# Antibody variants against archaeal coenzyme PQQ synthesis protein D

Target, coenzyme PQQ synthesis protein D: MGEEKRLSKRGWVTQSPEGDLLLVNDKGTAYKVSESVVAVWNIFEDKTVEEVVNEIASQVDVDINELREVVKQLTSQLQEAELLA

Starting Fv, with heavy (HC) and light (LC) chains each numbered sequentially: VH: EVQLVQSGAEVKKPGASVKVSCKASGYTFTNDYAHWVRQAPGQGLEWIGGILVDTGSTKYRQKFQGRVTMTADTSTSTVYMELSSLRSEDTAVYYCARESENLLYDVNEEPEEVWGQGTLVTVSS VL: DVQVTQSPSSLSASVGDRVTITCRSSQSVDLKNIFADLSWYLHKPGKAPQLLIYEASKRASGVPDRFSGSGSGTDFTLTISSLQPEDFATYYCMQEYLYRGTFGQGTKVEIK

A model of the two together, with the target as the first chain:
């Protein structure tokens, strides 16, 4: 799923009238997300998945193999939503 | 609409194995995650393990590690749980549950989680 | 494995009562942690469990607004603001962490 591929965030962050945190892609499609998703999305500035995994692992006490599995899932979903390219 | 149908009740002897199936119909889950939960008579719900259907990646509760195997057949939308070396304490109703492990939700989308009807497994001599 | 403890184990209540159930997890469900979720379930004999609350405080589709969830970190609460006859059931919190689930031991809500 593009582990060697360098990815950068696309779109912007905003908030719904109900207070939900949103990421909006360049086509204007909005997705409800958590603060953690926004934090990871912000790390993607010309980065590979492995570089993002290592950056998170340096700041959070978590098994790196378990973290990698979650980051890969998130990356795939962000790419499908056109929030990474 | 979306249904999970589990295989029928099983009666087993101690030391045997049981394999329970769980087939989805009516919908294809994105980021399909299936997990298995059991309830023994007079006990609470107990999580056994789960499988990311698309990758085959499995996670098991430690007490079942070495006795449980979960597999998926994506062509039939079916997941399986096999429990070996059965003991009387394994007598329980076994449930499957499937959900999308979405970290992003379209603004009109709600999380969806579906449960099977349960499969009674009785282990007796 | 994550440990999850519920309180109380059982309670007796009447229709119309406010019911509060608590859940404590050995693993934090913080906003910094994309790996965790805290859910509440309702379970009746002979039926599959039913998701009530996900992400600690969000009601699942079709769940009445008398059910609410709150809490963060390691401590969480399910509240039923006005108990209805269909609410007599056993309630479970469940923490998912890195794709692994852990149920609390359950809280049986019985009619007084």
């Amino acid at each position: 799923m593009g582990e060697e591929k360098r990815l950068s965030k696309r779109g912007w962050v905003t908030q719904s009238p109900e207070g939900d945190l949103l990421l909006v892609n360049d086509k204007g499609t909005a997705y409800k997300v958590s603060e953690s998703v926004v934090a990871v999305w912000n790390i993607f500035e010309d980065k590979t998945v492995e570089e993002v995994v290592n950056e998170i692992a340096s700041q959070v006490d978590v098994d790196i193999n378990e973290l990698r599995e979650v980051v890969k899932q998130l990356t795939s979903q962000l790419q499908e939503a056109e929030l990474l390219a | 609409e979306v249904q999970l149908v589990q295989s029928g009740a099983e009666v087993k002897k101690p030391g045997a194995s049981v394999k329970v199936s769980c087939k989805a119909s009516g919908y294809t889950f994105t980021n399909d995650y299936a997990h298995w939960v059991r309830q023994a008579p007079g006990q609470g719900l107990e999580w056994i393990g789960g499988i990311l259907v698309d990758t085959g990646s499995t996670k098991y509760r430690q007490k079942f590690q070495g006795r449980v195997t979960m597999t998926a057949d994506t062509s039939t939308s079916t997941v399986y749980m096999e429990l070996s070396s059965l003991r009387s304490e394994d007598t329980a109703v076994y449930y499957c549950a499937r959900e999308s492990e979405n970290l992003l939700y379209d603004v009109n989308e709600e999380p969806e989680e579906v449960w099977g009807q349960g499969t009674l497994v009785t282990v007796s001599s | 494995d994550v440990q999850v403890t519920q309180s109380p184990s059982s309670l007796s209540a009447s229709v119309g009562d406010r019911v509060t159930i608590t859940c404590r997890s050995s693993q934090s469900v913080d906003l910094k942690n994309i790996f965790a979720d805290l859910s509440w379930y309702l379970h009746k004999p002979g039926k599959a469990p039913q998701l009530l609350i996900y992400e600690a405080s969000k009601r699942a589709s079709g769940v009445p607004d008398r059910f609410s969830g709150s809490g963060s970190g390691t401590d969480f609460t399910l509240t039923i603001s006005s108990l209805q006859p269909e609410d007599f059931a056993t309630y479970y919190c469940m923490q998912e962490y890195l794709y692994r689930g852990t149920f609390g031991q359950g809280t049986k809500v019985e009619i007084k």

All structures and effects described here were predicted by computation, and none was measured in an experiment.

## The heavy-chain loops

The replacement N31H, in HC CDR1, was predicted to be harmless. Histidine lay against target Gln77 as asparagine had, and added a hydrogen bond to target Glu80. The extra bond brought no clear advantage, so the starting design remained the parent sequence.

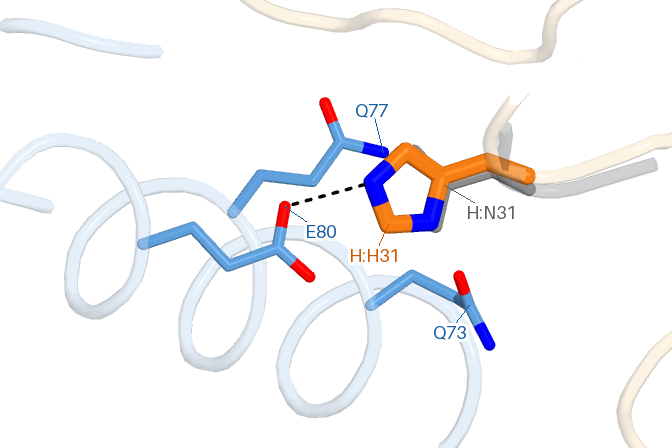
HC N31H near target Gln73, Gln77 and Glu80, with the old side chain gray, the new one orange and target residues blue. In every panel, a dashed line is a polar contact in that particular model; a bond that most other predictions lack is treated as absent in the text.

Pairing S57T in HC CDR2 with K32R in LC CDR1 had a neutral predicted effect. Threonine gave up the serine's hydrogen bond to target Glu69, while LC position 32 made no lasting contact in either form. HC Lys59 also lost its salt bridge to target Glu66, suggesting that neither polar link was essential.

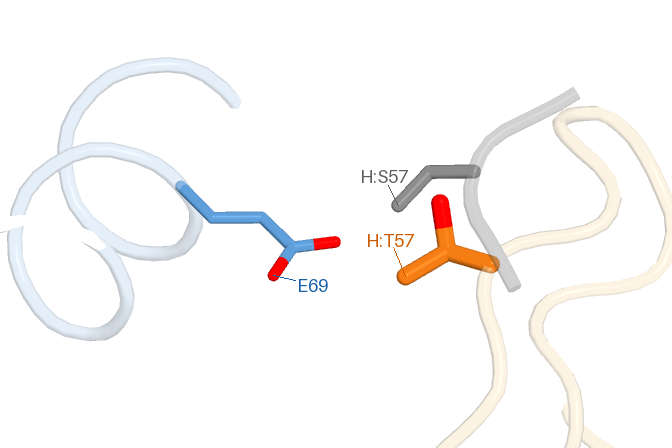
HC S57T beside target Glu69.

A mutant combining K59Y in HC CDR2 with L103T in HC CDR3 was predicted to bind worse. Uncharged tyrosine could not reproduce the lysine's salt bridges to target Glu66 and Glu69. Threonine still met target Leu74, but exchanged packing against target Gln77 for an added hydrogen bond. Lost charge or lost hydrophobic surface could have been responsible.

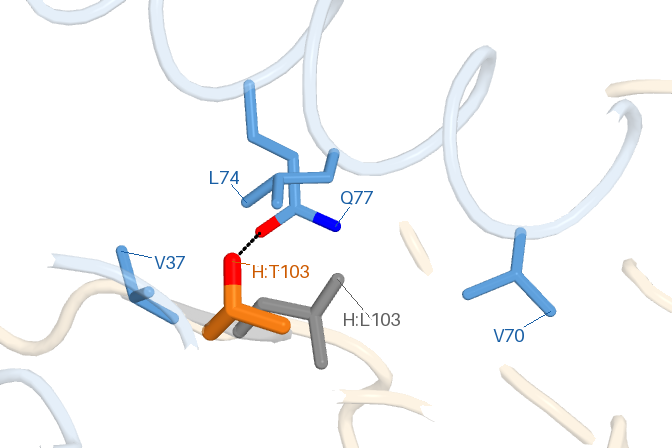
HC L103T among target Val37, Val70, Leu74 and Gln77.

With V107Y in HC CDR3, the modelled interface was about as good as before. Valine had rested against target Ala30 and Lys32. The larger tyrosine instead reached target Ser16 and Leu22 and hydrogen-bonded to Glu18, while its backbone paired with that of target Ala30, apparently an even trade.

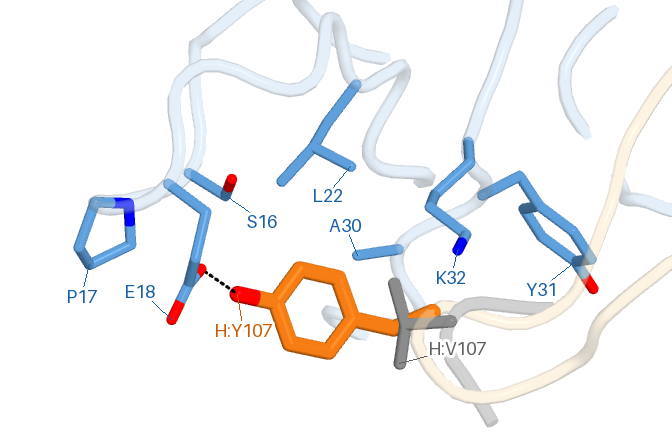
HC V107Y with target Ser16, Glu18, Leu22, Ala30 and Lys32.

The neighbouring replacement, HC D106L, was predicted to be helpful. Aspartate had only grazed the target strand from Thr29 to Tyr31, whereas leucine settled against Tyr31, and HC Tyr105 gained packing with target Lys32. A nonpolar side chain probably suited the aromatic ring better than a carboxylate, which is costly to strip of water. This mutant became the parent sequence.

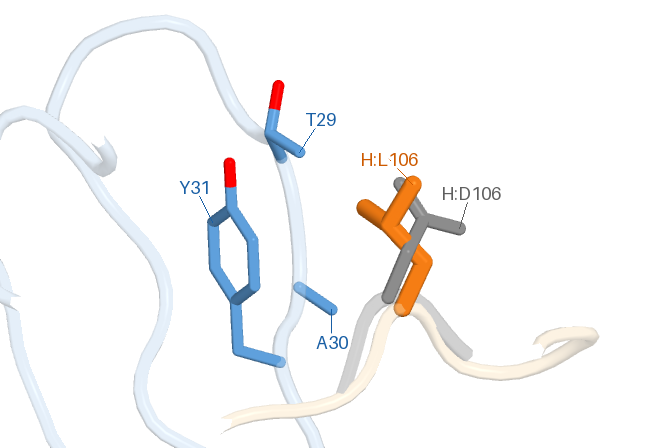
HC D106L alongside target Thr29, Ala30 and Tyr31.

## The target strand and neighbouring helices

The modelled interface deteriorated sharply when Y105Q in HC CDR3 was combined with L31F in LC CDR1. Glutamine preserved the backbone pairing with target Lys32 but not the packing against it, and HC Val107 lost its backbone hydrogen bond to that lysine. The LC phenylalanine met target Ser36 and Ala39 instead of Glu35. The two contributions could not be separated.

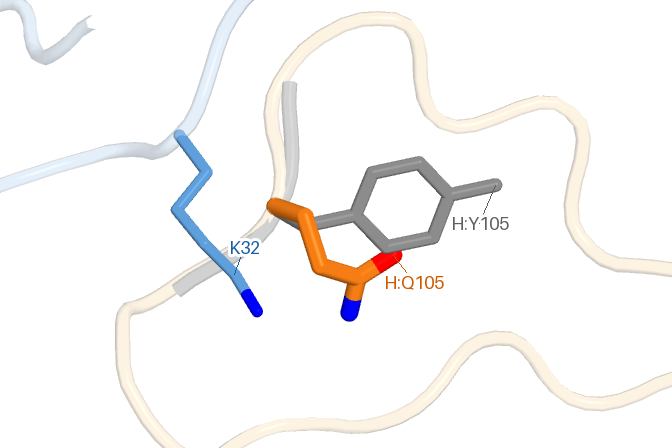
HC Y105Q beside target Lys32.

I34L, in LC CDR1, made little predicted difference. Leucine retained contact with target Val70, exchanged Val37 for Leu74, and lacked the backbone hydrogen bond to target Ser36. This hydrophobic patch seemed to accept either isomer, and the parent sequence kept isoleucine.

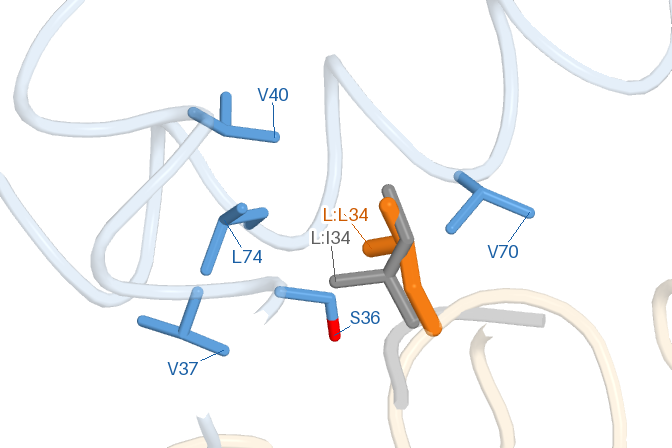
LC I34L among target Ser36, Val37, Val70 and Leu74.

The mutant carrying L52N in HC CDR2 was predicted to bind about as well as the parent sequence and was not adopted. Leucine had leaned on target Glu69, while asparagine merely brushed target Gln73, so the leucine's packing probably contributed little.

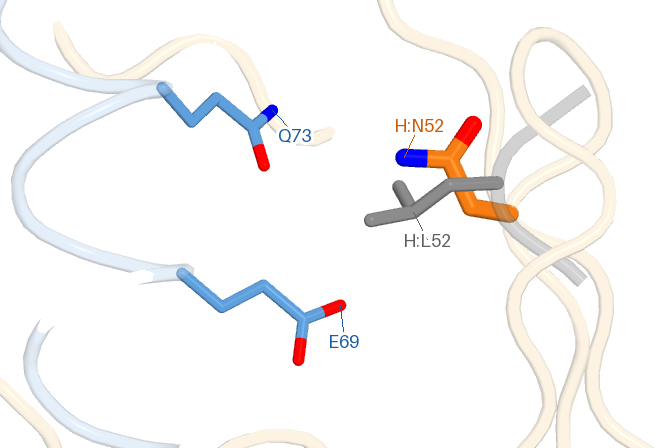
HC L52N near target Glu69 and Gln73.

For HC Y105K together with Y99G in LC CDR3, the predicted effect was negative. Lysine kept the backbone pairing with target Lys32 but lost the packing, and placed like charges near each other. Glycine, having no side chain, gave up contact with target Glu69 and Val70. The salt bridge from HC Lys59 to target Glu66 also disappeared. Either replacement could have done the damage.

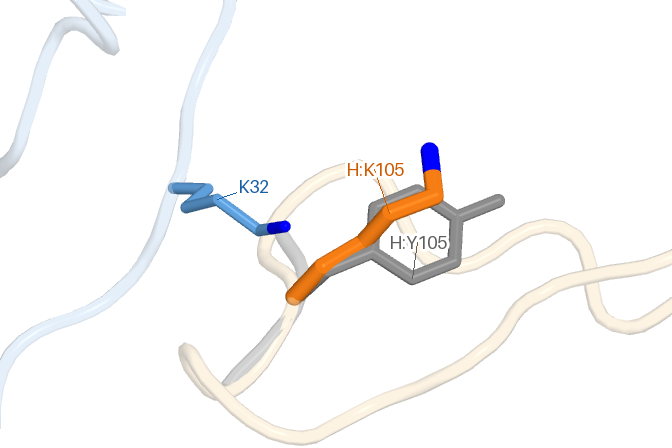
HC Y105K beside target Lys32.

L104V, in HC CDR3, was predicted to be very harmful. Valine still touched target Tyr31, Val33, Gln77 and Leu78, and even added a backbone hydrogen bond to Gln77. HC Lys59 lost its bridge to target Glu66, but that loss had been tolerated earlier. The contacts did not explain the result, although the shorter side chain may have filled the site less snugly.

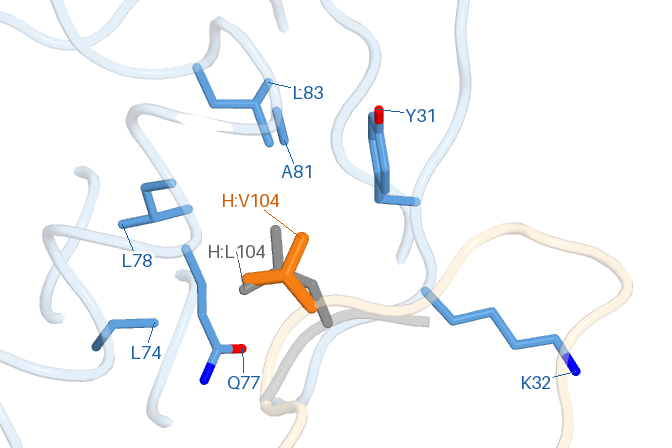
HC L104V among target Tyr31, Leu74, Gln77 and Leu78.

The single mutant HC Y105D was predicted to bind much worse. Its backbone still paired with target Lys32, but aspartate did not pack against the lysine and formed no salt bridge despite its opposite charge. As glutamine and lysine had lost the same packing, a broad ring along the target lysine's hydrocarbon stem appeared to be what mattered.

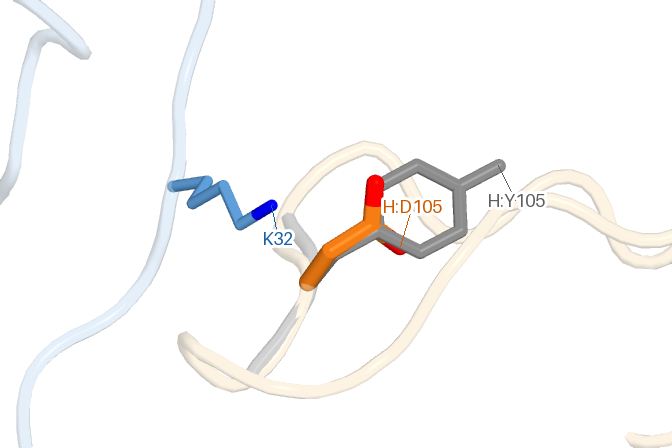
HC Y105D beside target Lys32.

## The CDR3 loops of both chains

With Y97Q in LC CDR3, the modelled interface improved. Tyrosine had only skimmed target Asp61 and Val62, and glutamine hardly reached Val62, so the benefit was probably indirect. LC Ile34 gained contact with target Ile56, and LC Phe35 gained packing and a backbone hydrogen bond with target Ser36. These may have outweighed the lost contact of HC Asn31 with target Gln77 and the lost bridge from HC Lys59 to target Glu66. The replacement joined HC D106L in the parent sequence.

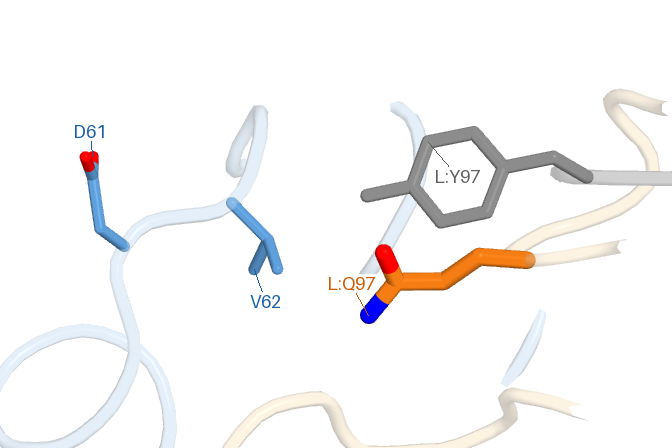
LC Y97Q near target Asp61 and Val62.

HC L104V was then tested in this background, where its predicted effect was strongly negative. Valine kept target Tyr31 and Leu78 as partners and traded Gln77 for Val33. A large penalty in both backgrounds suggested that the site depended on leucine's length and shape.

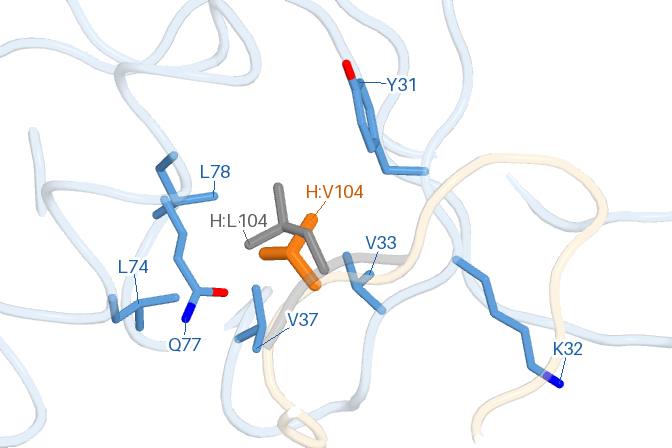
HC L104V with target Tyr31, Val33, Gln77 and Leu78.

Combining HC L106F with LC Y99I gave a mutant predicted to bind far worse. Phenylalanine lay against target Tyr31 as leucine had, while isoleucine nearly lost the tyrosine's contact with target Val70. The visible loss was thus on the LC side, but a poor fit of the bulkier HC residue could not be excluded.

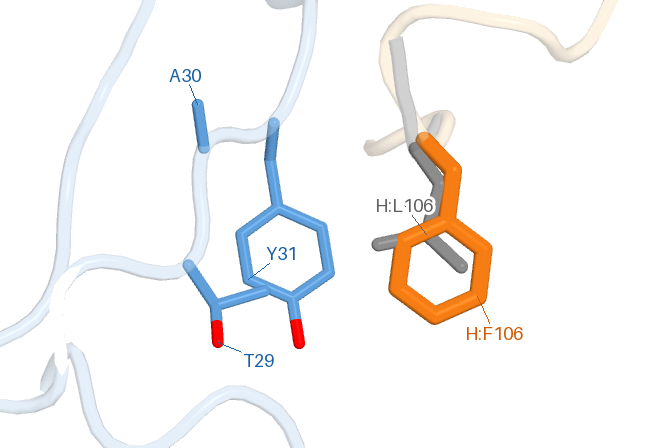
HC L106F alongside target Thr29, Ala30 and Tyr31.

HC L103I was predicted to be highly harmful. Isoleucine kept target Leu74 and added packing with Val37, Gln77 and Leu78, while HC Asn31 and Leu104 also gained contacts. However, LC Ile34 and Phe35 both lost their hold on target Ser36. Branching close to the backbone may have shifted the fit at the expense of LC CDR1.

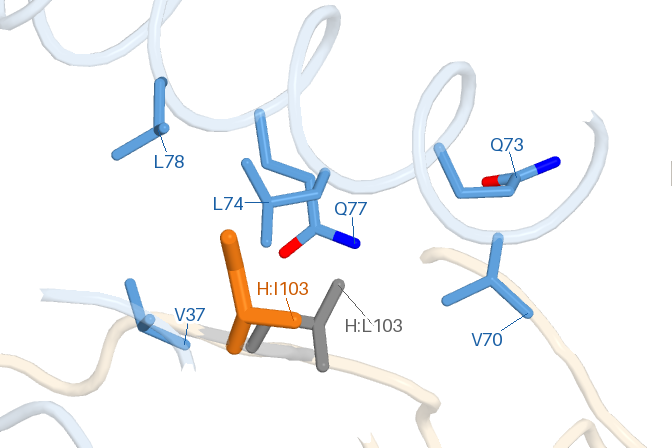
HC L103I among target Val37, Leu74, Gln77 and Leu78.

The predicted effect of E101Y, in HC CDR3, was neutral. The backbone hydrogen bond to target Gln77 persisted, and the ring's new contact with target Gln73 brought no evident benefit. The parent sequence stayed as it was.

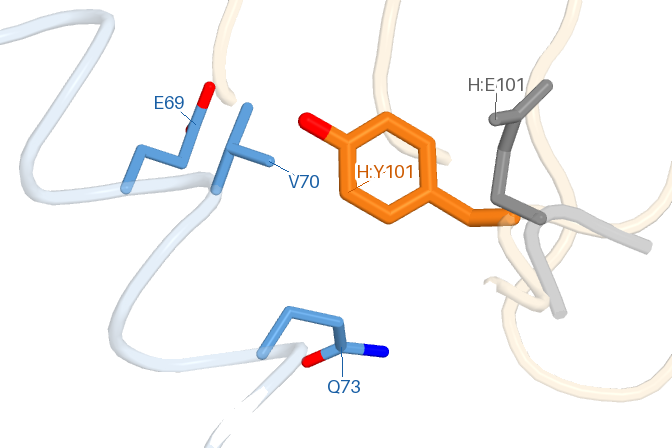
HC E101Y near target Glu69, Val70 and Gln73.

## The target's helical face

F35Q, in LC CDR1, made the modelled interface deteriorate severely. Phenylalanine had nestled among target Ser36, Val40, Leu67, Val70 and Leu74. Glutamine retained only Val70 and lost the backbone hydrogen bond to Ser36, while LC Ile34 moved from target Ile56 to Val70. New contacts elsewhere did not compensate, probably because a flexible polar amide was a poor substitute for a ring in this largely hydrophobic pocket.

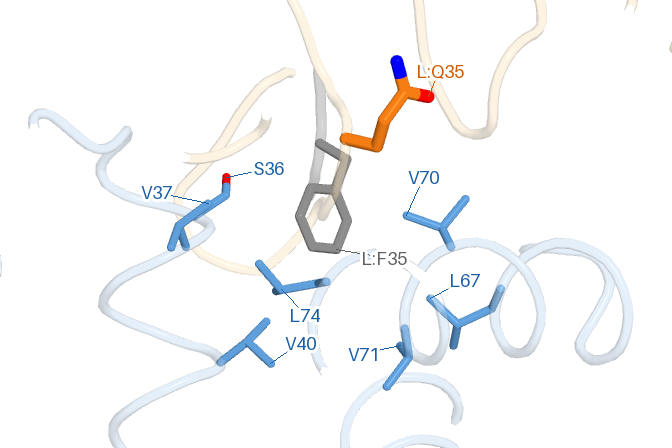
LC F35Q among target Ser36, Val40, Leu67, Val70 and Leu74.

Together, HC L52N and HC E101G were predicted to be helpful. Asparagine now hydrogen-bonded to target Glu69, and glycine preserved the backbone bond to target Gln77. HC Tyr33 gained packing and a hydrogen bond with target Gln73, perhaps using space freed by the replacements. Since L52N alone had been neutral in an earlier parent sequence, the benefit may have come from glycine or from the combination. Both were carried forward.

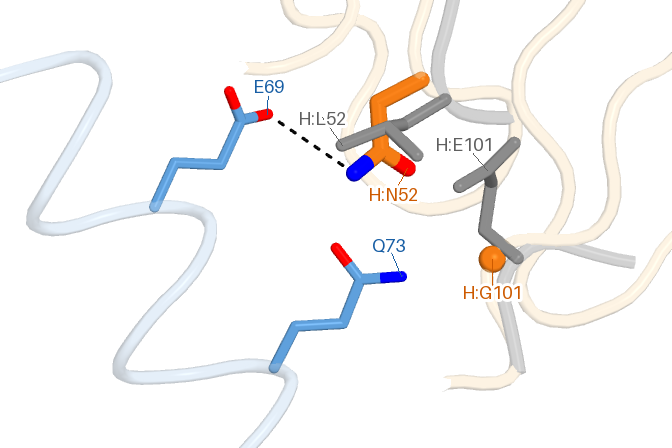
HC E101G and HC L52N with target Glu69 and Gln73.

## The interface as a whole

The best design carried HC L52N, E101G and D106L with LC Y97Q. It was predicted to bind far better than the starting Fv, and its interface was modelled with confidence.

Its sequence: VH: EVQLVQSGAEVKKPGASVKVSCKASGYTFTNDYAHWVRQAPGQGLEWIGGINVDTGSTKYRQKFQGRVTMTADTSTSTVYMELSSLRSEDTAVYYCARESGNLLYLVNEEPEEVWGQGTLVTVSS VL: DVQVTQSPSSLSASVGDRVTITCRSSQSVDLKNIFADLSWYLHKPGKAPQLLIYEASKRASGVPDRFSGSGSGTDFTLTISSLQPEDFATYYCMQEQLYRGTFGQGTKVEIK

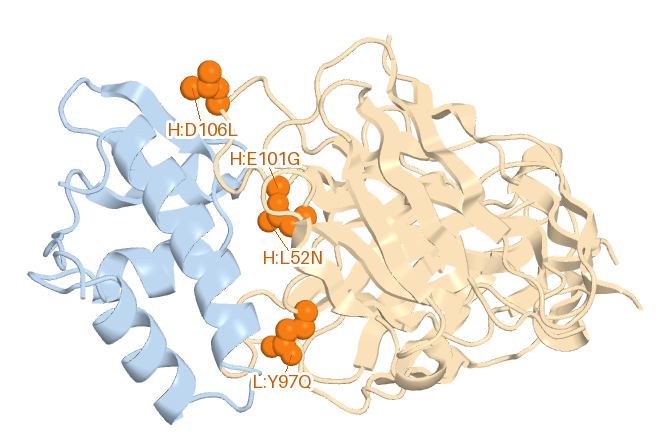
The whole final complex, with the target pale blue, the binder pale orange and side chains that differ from the start as orange spheres.

The predictions favored a closely fitted hydrophobic core, with leucines at HC 103 and 104 against target Leu74 and Leu78, and phenylalanine at LC 35 between the target helices. Along the target strand, they favored tyrosine at HC 105, combining backbone pairing with packing on target Lys32, and leucine over aspartate at HC 106, against target Tyr31. LC Tyr99 also seemed worth keeping against target Val70, although it was only replaced in double mutants.

Around this core, the preferred model met target Glu66 and Glu69 with polar or basic side chains (HC Asn52, HC Ser57, HC Lys59 and LC Arg100), and had glycine at HC 101 and glutamine at LC 97. HC 31, 57 and 107 and LC 34 tolerated the alternatives tried. The predictions argued against beta-branched residues at HC 103 or 104, even when they added contacts, and against exchanging the rings at HC 105 or LC 35 for polar or charged side chains.